# Reworking a two-helix face against a GYD domain

## The starting design

The target is a protein of the GYD domain superfamily from the Terrabacteria group, and the chain shown may be one domain of a larger protein.

Target sequence: MPYFVMLTTLTAEGRKSIMKNPGRIWEVNKEVEEMGAKILCQYALLGQYDFVNILEAANAQVIARVSSTLGARGTLVPLAMTAITMEDLIKEMQMAKAITKDFKD

The binder is an 80-residue minibinder.

Starting design: SKPKILARILEKKLPHVKNPAAAEVMRQAIEMAKQGKPVEEVLRFMMQNLPPEHQIVLRYTAPWIREGVEAGDAKEKANQ

The two are predicted to dock like this:
Amino acid sequence: MPYFVMLTTLTAEGRKSIMKNPGRIWEVNKEVEEMGAKILCQYALLGQYDFVNILEAANAQVIARVSSTLGARGTLVPLAMTAITMEDLIKEMQMAKAITKDFKD
Amino acid sequence: SKPKILARILEKKLPHVKNPAAAEVMRQAIEMAKQGKPVEEVLRFMMQNLPPEHQIVLRYTAPWIREGVEAGDAKEKANQ
Repeated sequence: MPYFVMLTTLTAEGRKSIMKNPGRIWEVNKEVEEMGAKILCQYALLGQYDFVNILEAANAQVIARVSSTLGARGTLVPLAMTAITMEDLIKEMQMAKAITKDFKD
Repeated sequence: SKPKILARILEKKLPHVKNPAAAEVMRQAIEMAKQGKPVEEVLRFMMQNLPPEHQIVLRYTAPWIREGVEAGDAKEKANQ
């Protein structure tokens, strides 16, 4: 099942909302999972972004719906990207290196 | 020729591609290379049309593919 990274920036409205009711974060998490995106990891960040979520979902269309639904509320701006594990990337790089070596020798 | 060498490299990779959409794009890329399309045109086609996760893979593997093509071409020319 594909992986995704979602970086979130809170708007001013979103910051006010969380200060008033931090438990709202858990309510939003439940809604995300009901839409079909499983939250594997979630962290609060220091810097340019406020939250990161590592998501597992059937396809990018699920993530697009989550992003649109959350973004339309005006409390956050999501940025989603497709991800693969480092293990998978390393395996693919090792295979490519091995395959192309035959053409160098 | 460089496109022929690229086609051979991609043909070796193809059996390991499990995603049907990615395999189809790769078959099209192989055909382009067999028709003599320039290597960079074929790589650009793959980068634009592969599923996103395979585009990540290509970003990191393209340098070895290019290197293999150049070396293979030089080897062919040395043997002529």

Structures and outcomes alike were computed, and nothing here was measured in a laboratory.

The starting design was modelled with two of its helices, the first and the fourth, against the target. Most of the surface they met was helical, running from L89 to K104, with a strand and loop edge at T82, A83 and I84.

On the binder's helix 1, I5, R8, I9 and K12 gathered around the target's F103, and H16 rested against M95. K12 and K13 also formed salt bridges, with the target's D102 and E92. On helix 4, P52 and I56 covered the T82 to I84 edge, V57, Y60, T61 and W64 lay along the target helix, and E67, A71 and K75 reached K104 and D105.

Mutations were made one at a time on the parent sequence, meaning the best design so far. A variant replaced the parent only if it was predicted to bind better.

## E67K

E67, on the binder's helix 4, formed a salt bridge with the target's K104. The mutation to lysine reversed its charge.

Binding with E67K was predicted to hold at about the parent's level, so the parent stayed as it was. K67 made only slight contact with K104. Losing an ion pair and placing two positive charges near each other cost little here, which suggests that the salt bridge contributed little.

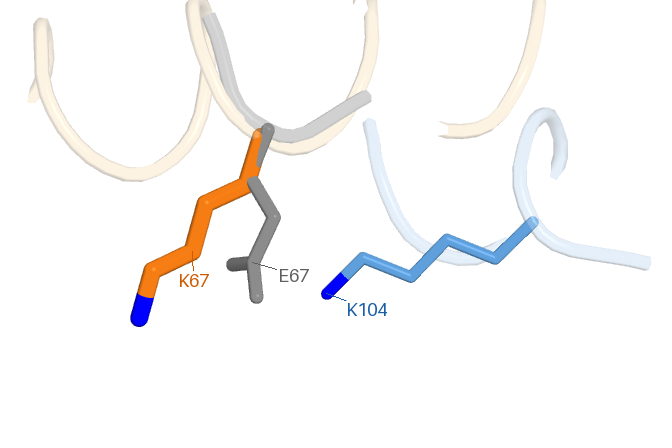
E67K beside the target's K104, with the old side chain in gray, the new one in orange and target residues in blue. Dashes in these pictures mark polar contacts in a single prediction; the text follows the consensus of the predictions, so the two can differ.

## W64Y

W64, also on helix 4, lay against the target's M93 and K97. Tyrosine is a smaller aromatic residue with a polar hydroxyl.

The binder carrying W64Y was predicted to bind the target more readily, and the mutation was carried forward. Y64 kept both contacts and added A96, while K13 on helix 1 lost its salt bridge with E92. The smaller ring may simply have suited this stretch better.

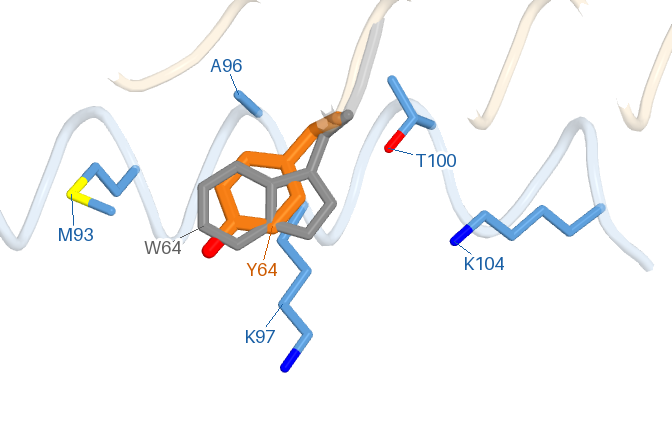
W64Y over the target's M93, A96 and K97, with T100 and K104 nearby.

## T61D

T61, one helical turn before position 64, touched the target's M93 and A96. The mutation put a negative charge there.

The T61D variant showed reduced predicted binding to the target, and it was dropped. D61 kept A96, lost M93 and sat close to the target's E92. Two like charges near each other are a probable reason.

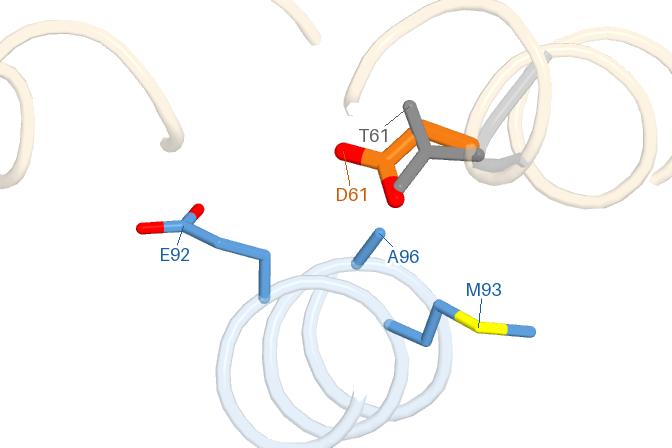
T61D near the target's E92, M93 and A96.

## I56Q

I56, near the start of helix 4, was in contact with the target's T82, A83 and I84. Glutamine is of similar length but polar.

The short version on the I56Q variant is that it was predicted to bind the target worse, so I56 stayed. Q56 made only faint contact with the same three residues. A polar side chain was probably a poor exchange for a greasy one against A83 and I84.

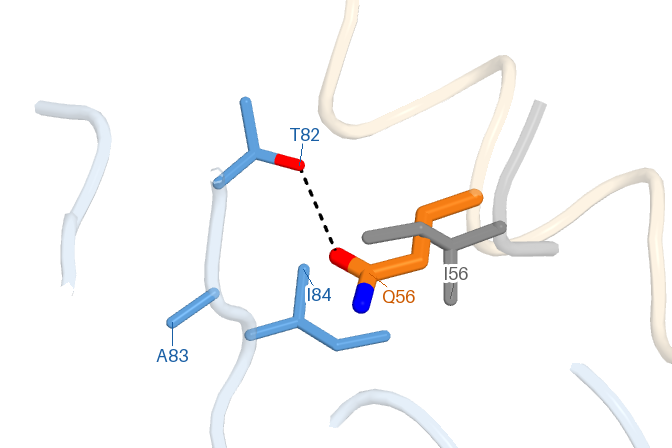
I56Q at the target's T82, A83 and I84.

## I56Y

The same isoleucine was next changed to tyrosine, which is larger and aromatic.

By prediction, the I56Y variant should bind the target far less tightly than the parent sequence, and it was not kept. Y56 held on to I84 but lost T82 and A83. K13 regained its salt bridge with E92, which evidently did not make up for the change. The ring was probably too bulky for this spot.

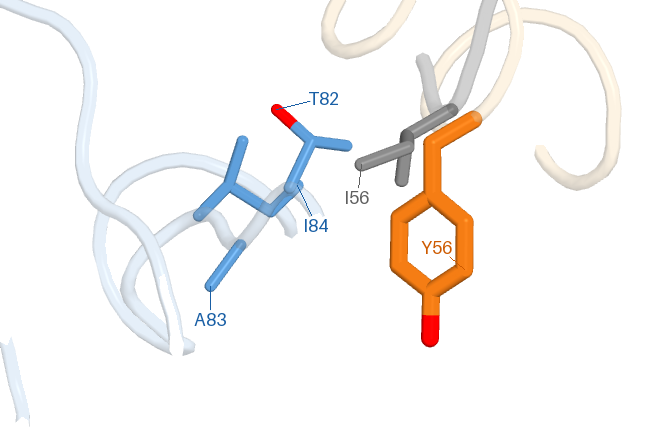
I56Y at the target's T82, A83 and I84.

## K13F

K13, on helix 1, lay against the target's I99 in the parent sequence, its salt bridge with E92 having gone when W64Y came in. Phenylalanine replaced a charged chain with a nonpolar ring.

Binding with K13F was predicted to improve, and the mutation joined W64Y in the parent. F13 touched A96, I99 and T100, and Y64 also gained T100. In exchange, I9 lost T100 and K12 lost its salt bridge with D102. A nonpolar side chain probably suited A96 and I99 better than a charged one.

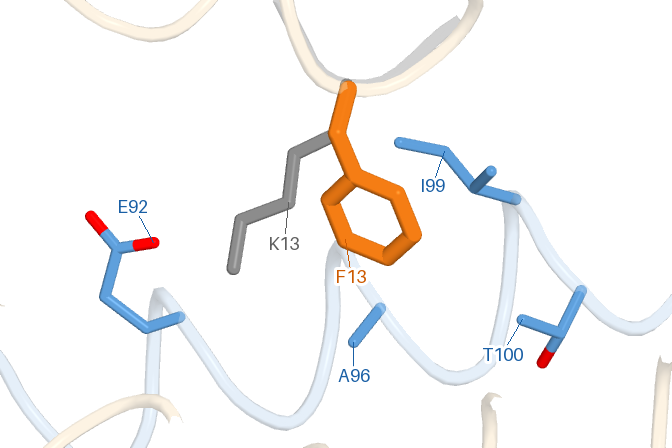
K13F against the target's A96, I99 and T100, with E92 nearby.

## F13M

The new F13, in contact with A96, I99 and T100, was changed to methionine, which is nonpolar but flexible and not aromatic.

With F13M, the binder was predicted to bind the target about as before, and F13 stayed in the parent. M13 kept A96 and I99, while I9 picked up T100. An aromatic ring did not seem to be essential here.

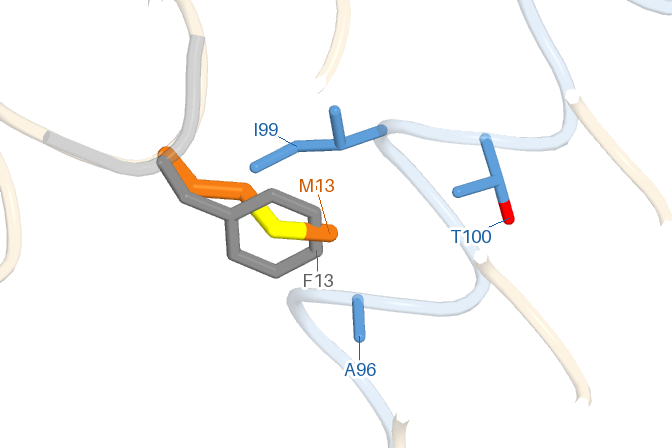
F13M against the target's A96, I99 and T100.

## I56A

I56 still covered the target's T82, A83 and I84. Alanine kept the position nonpolar but removed most of the side chain.

The I56A variant showed reduced predicted binding to the target, and the parent was unchanged. A56 touched only I84. The likely reason is lost bulk, since alanine is too short to cover what isoleucine did.

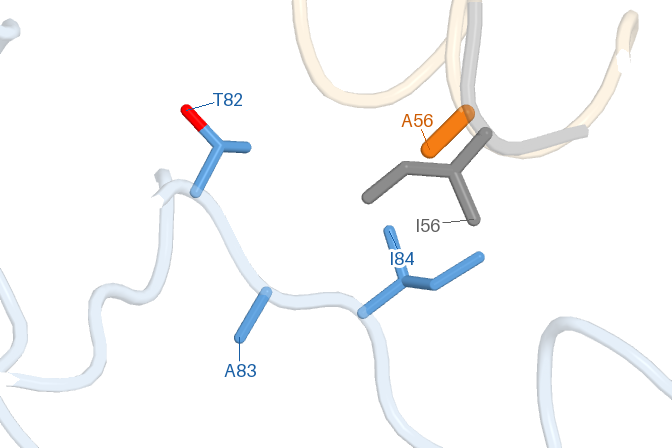
I56A at the target's T82, A83 and I84.

## H16W

H16, toward the end of helix 1, rested against the target's M95. Tryptophan offered a much larger aromatic surface.

For the H16W variant, the prediction was that it binds the target about the same, so H16 was retained. W16 still met M95 and no other target residue. The extra size brought no new contact, which fits the flat result.

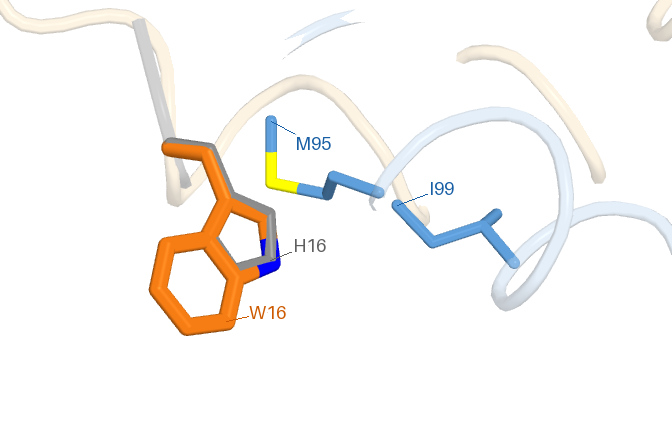
H16W beside the target's M95 and I99.

## Y64W

With F13 in place, Y64 touched the target's M93, A96, K97 and T100. This mutation restored the original tryptophan in the newer background.

The Y64W variant should, by prediction, bind the target less tightly than the parent sequence, and Y64 was kept. W64 touched the same four residues, and E67 gained a contact with K104. The contacts therefore do not explain the loss, though tryptophan's extra size may be a burden.

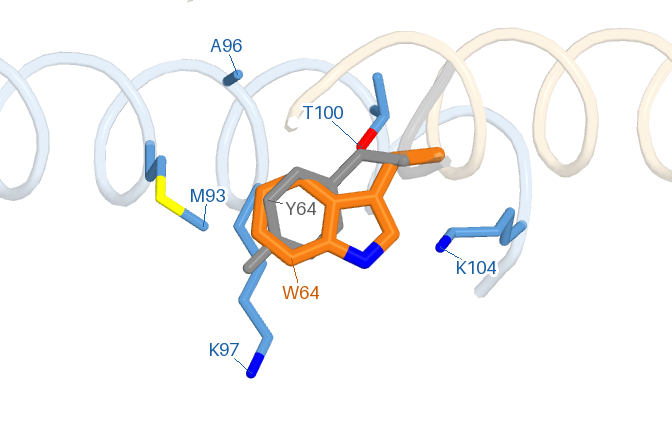
Y64W over the target's M93, A96, K97 and T100, with K104 nearby.

## F13A

F13 was in contact with A96, I99 and T100. Alanine stripped the side chain back to a single methyl group.

Binding with F13A was predicted to hold, and F13 remained in the parent. A13 only grazed I99, but I9 regained T100 and K12 regained its salt bridge with D102. Those returning contacts may have offset the lost ring.

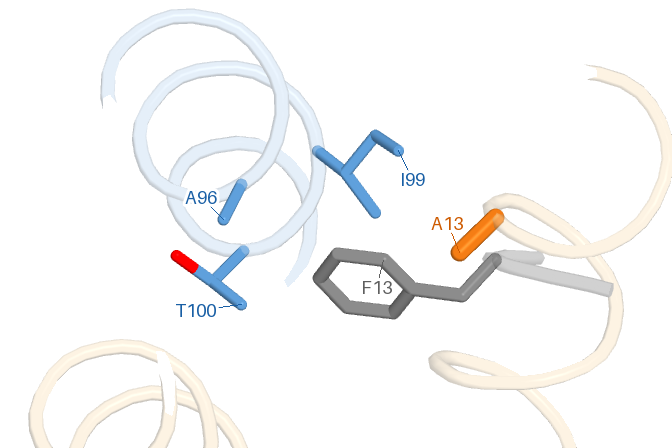
F13A near the target's A96, I99 and T100.

## G68A

G68, on helix 4, has no side chain and only brushed the target's T100, F103 and K104. Alanine added one methyl group.

The binder with G68A was predicted to bind the target more readily, and the mutation was carried forward alongside W64Y and K13F. A68 made firmer contact with T100, and E53 gained T82 and I84. Alanine also favors a helix more than glycine does, which may have helped.

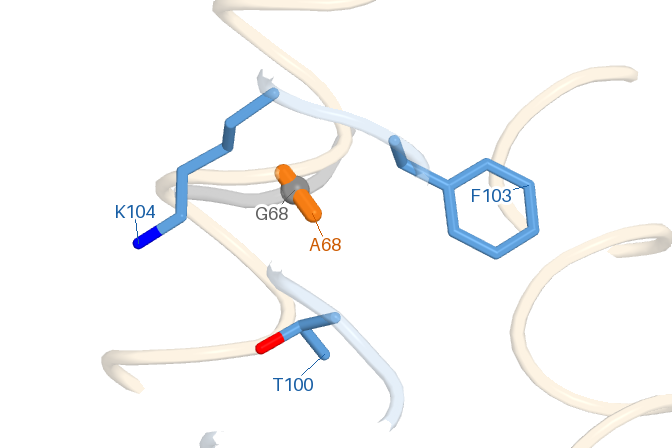
G68A beside the target's T100, F103 and K104.

## Y64L

Y64 again touched M93, A96, K97 and T100. Leucine is nonpolar, smaller and not aromatic.

The L64 variant showed essentially unchanged predicted binding to the target, and Y64 stayed. L64 kept A96 and K97 but lost M93 and T100, while E67 gained K104. A medium-sized nonpolar chain seemed an adequate substitute for the ring.

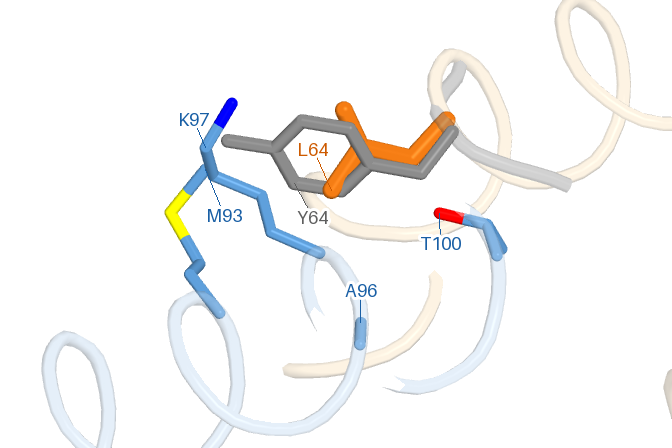
Y64L over the target's M93, A96, K97 and T100.

## A68T

A68, now in the parent, touched the target's T100. Threonine is slightly larger, branched and polar.

As for the A68T variant, it was predicted to bind the target worse, and A68 was kept. T68 reached T100, F103 and K104, and H16 gained I99. More contacts came with a poorer result, so the contacts do not account for it. Limited room is one possibility.

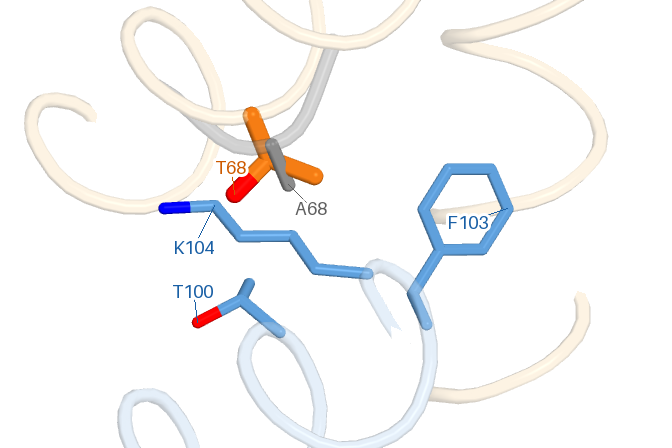
A68T beside the target's T100, F103 and K104.

## K12Q

K12, on helix 1, lay along the target's F103, with D102 next in the chain. Glutamine is polar but uncharged.

The K12Q variant should, by prediction, bind the target far less tightly than the parent sequence, so K12 stayed. Q12 still touched F103. As that contact survived, the lost positive charge is the likelier cause.

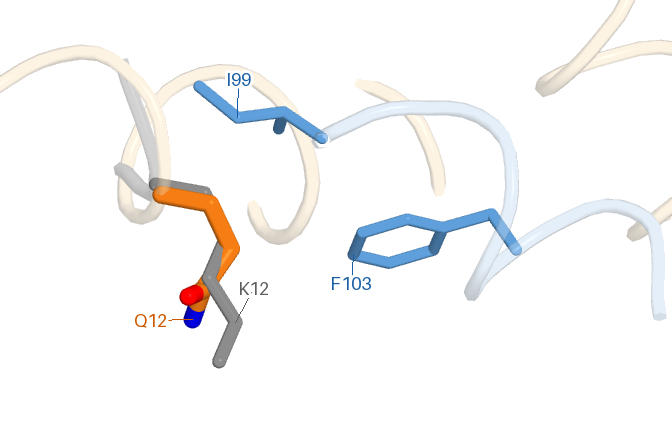
K12Q beside the target's I99 and F103.

## K12M

The same lysine, in contact with F103, was changed to methionine, a nonpolar chain with no charge.

Binding with K12M was predicted to worsen greatly, and the parent was unchanged. M12 kept F103 and even added I99. Greasy contact did not replace what lysine supplied, which again points to its charge.

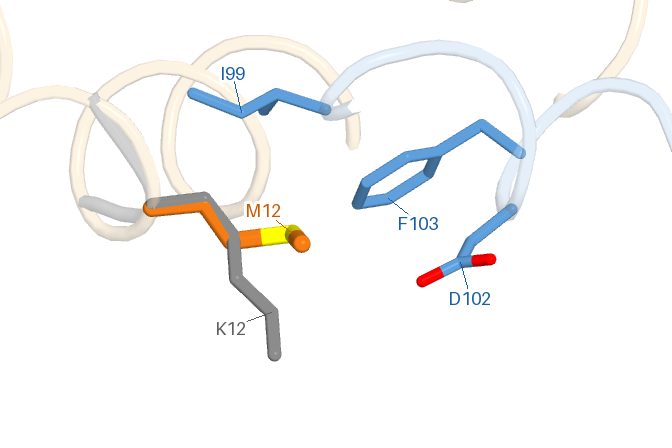
K12M beside the target's I99, D102 and F103.

## A68L

A68 and its contact with T100 were tested again, this time with leucine, a much bulkier nonpolar residue.

With A68L, the binder was predicted to bind the target far less readily, and A68 was retained. L68 touched T100 and K104, but T61 lost A96 and Y64 lost both M93 and A96. The larger chain probably disturbed its neighbors on the helix.

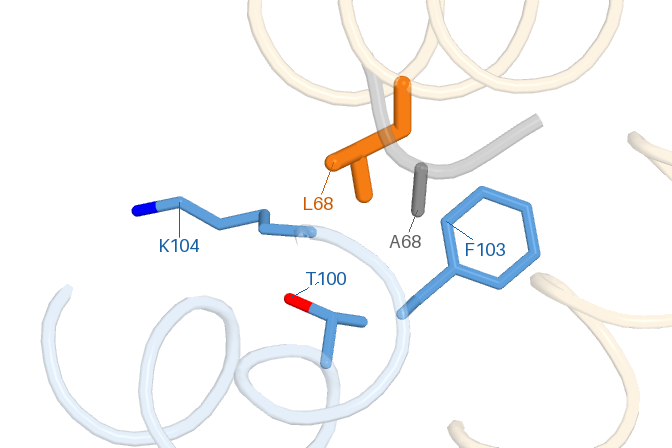
A68L beside the target's T100, F103 and K104.

## Y64S

Y64 touched M93, A96, K97 and T100. Serine is small and polar.

The Y64S variant showed reduced predicted binding to the target, and Y64 was kept. S64 made only marginal contact with K97, T100 and K104, although E67 gained K104. Serine probably offered too little nonpolar surface.

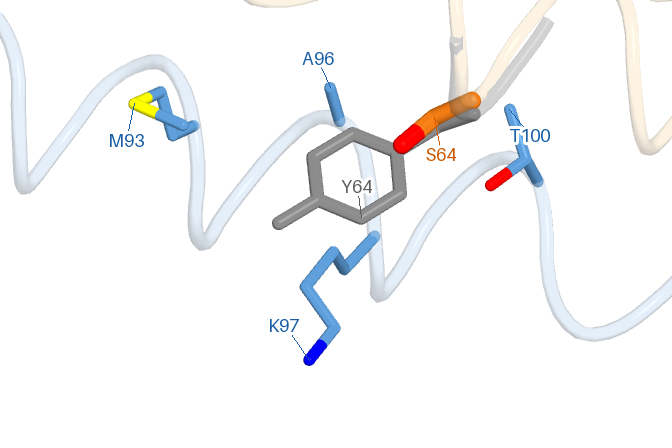
Y64S near the target's M93, A96, K97 and T100.

## E53F

E53, near the start of helix 4, touched the target's T82 and I84. Phenylalanine replaced its negative charge with a large nonpolar ring.

The outlook for the E53F variant was that it binds the target worse, so E53 stayed. F53 kept I84, lost T82 and met D88 and E92. A greasy ring beside two acidic residues is a plausible mismatch.

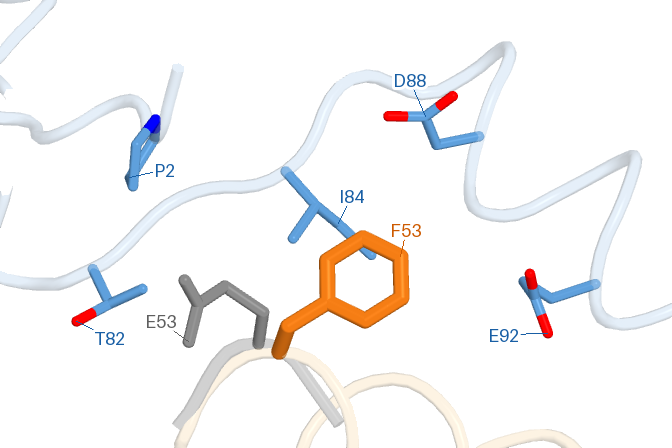
E53F near the target's P2, T82, I84, D88 and E92.

## The final design

The best design carried W64Y, K13F and G68A. It was predicted to bind far better than the starting design, with a confidently modelled interface.

Final design: SKPKILARILEKFLPHVKNPAAAEVMRQAIEMAKQGKPVEEVLRFMMQNLPPEHQIVLRYTAPYIREAVEAGDAKEKANQ

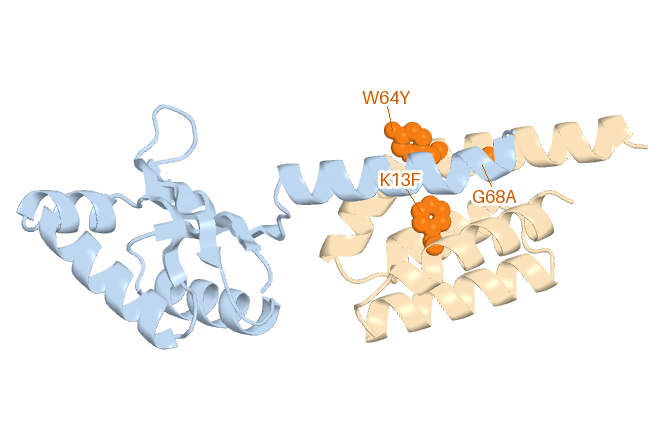
The whole final complex, with the target in pale blue, the binder in pale orange and the side chains that differ from the start as orange spheres.

## What this target wants from a binder

The predictions favor two helices laid along the target's L89 to K104 helix, with one end covering T82, A83 and I84.

Position 56 carries that end and wants isoleucine: glutamine, alanine and tyrosine were all predicted to be worse, so both greasiness and size appear to matter. Position 64 favors a mid-sized side chain with nonpolar surface. Tyrosine and leucine were level, while tryptophan and serine fell behind.

Position 68 favors alanine, with glycine, threonine and leucine all predicted to be weaker, so anything larger is best avoided. Position 12 needs its lysine, probably for the positive charge near D102, even when no salt bridge is modelled. Position 13 did better with phenylalanine than with lysine, but methionine and alanine matched the phenylalanine, so losing the lysine may matter more than gaining a ring.

Acidic residues are best kept away from E92 at position 61, and a large nonpolar ring away from D88 and E92 at position 53, though each rests on a single variant. Positions 16 and 67 looked tolerant in the one change tried at each. Across the whole face, the number of contacts was a poor guide: T68 and M12 both gained contacts and were still predicted to bind worse.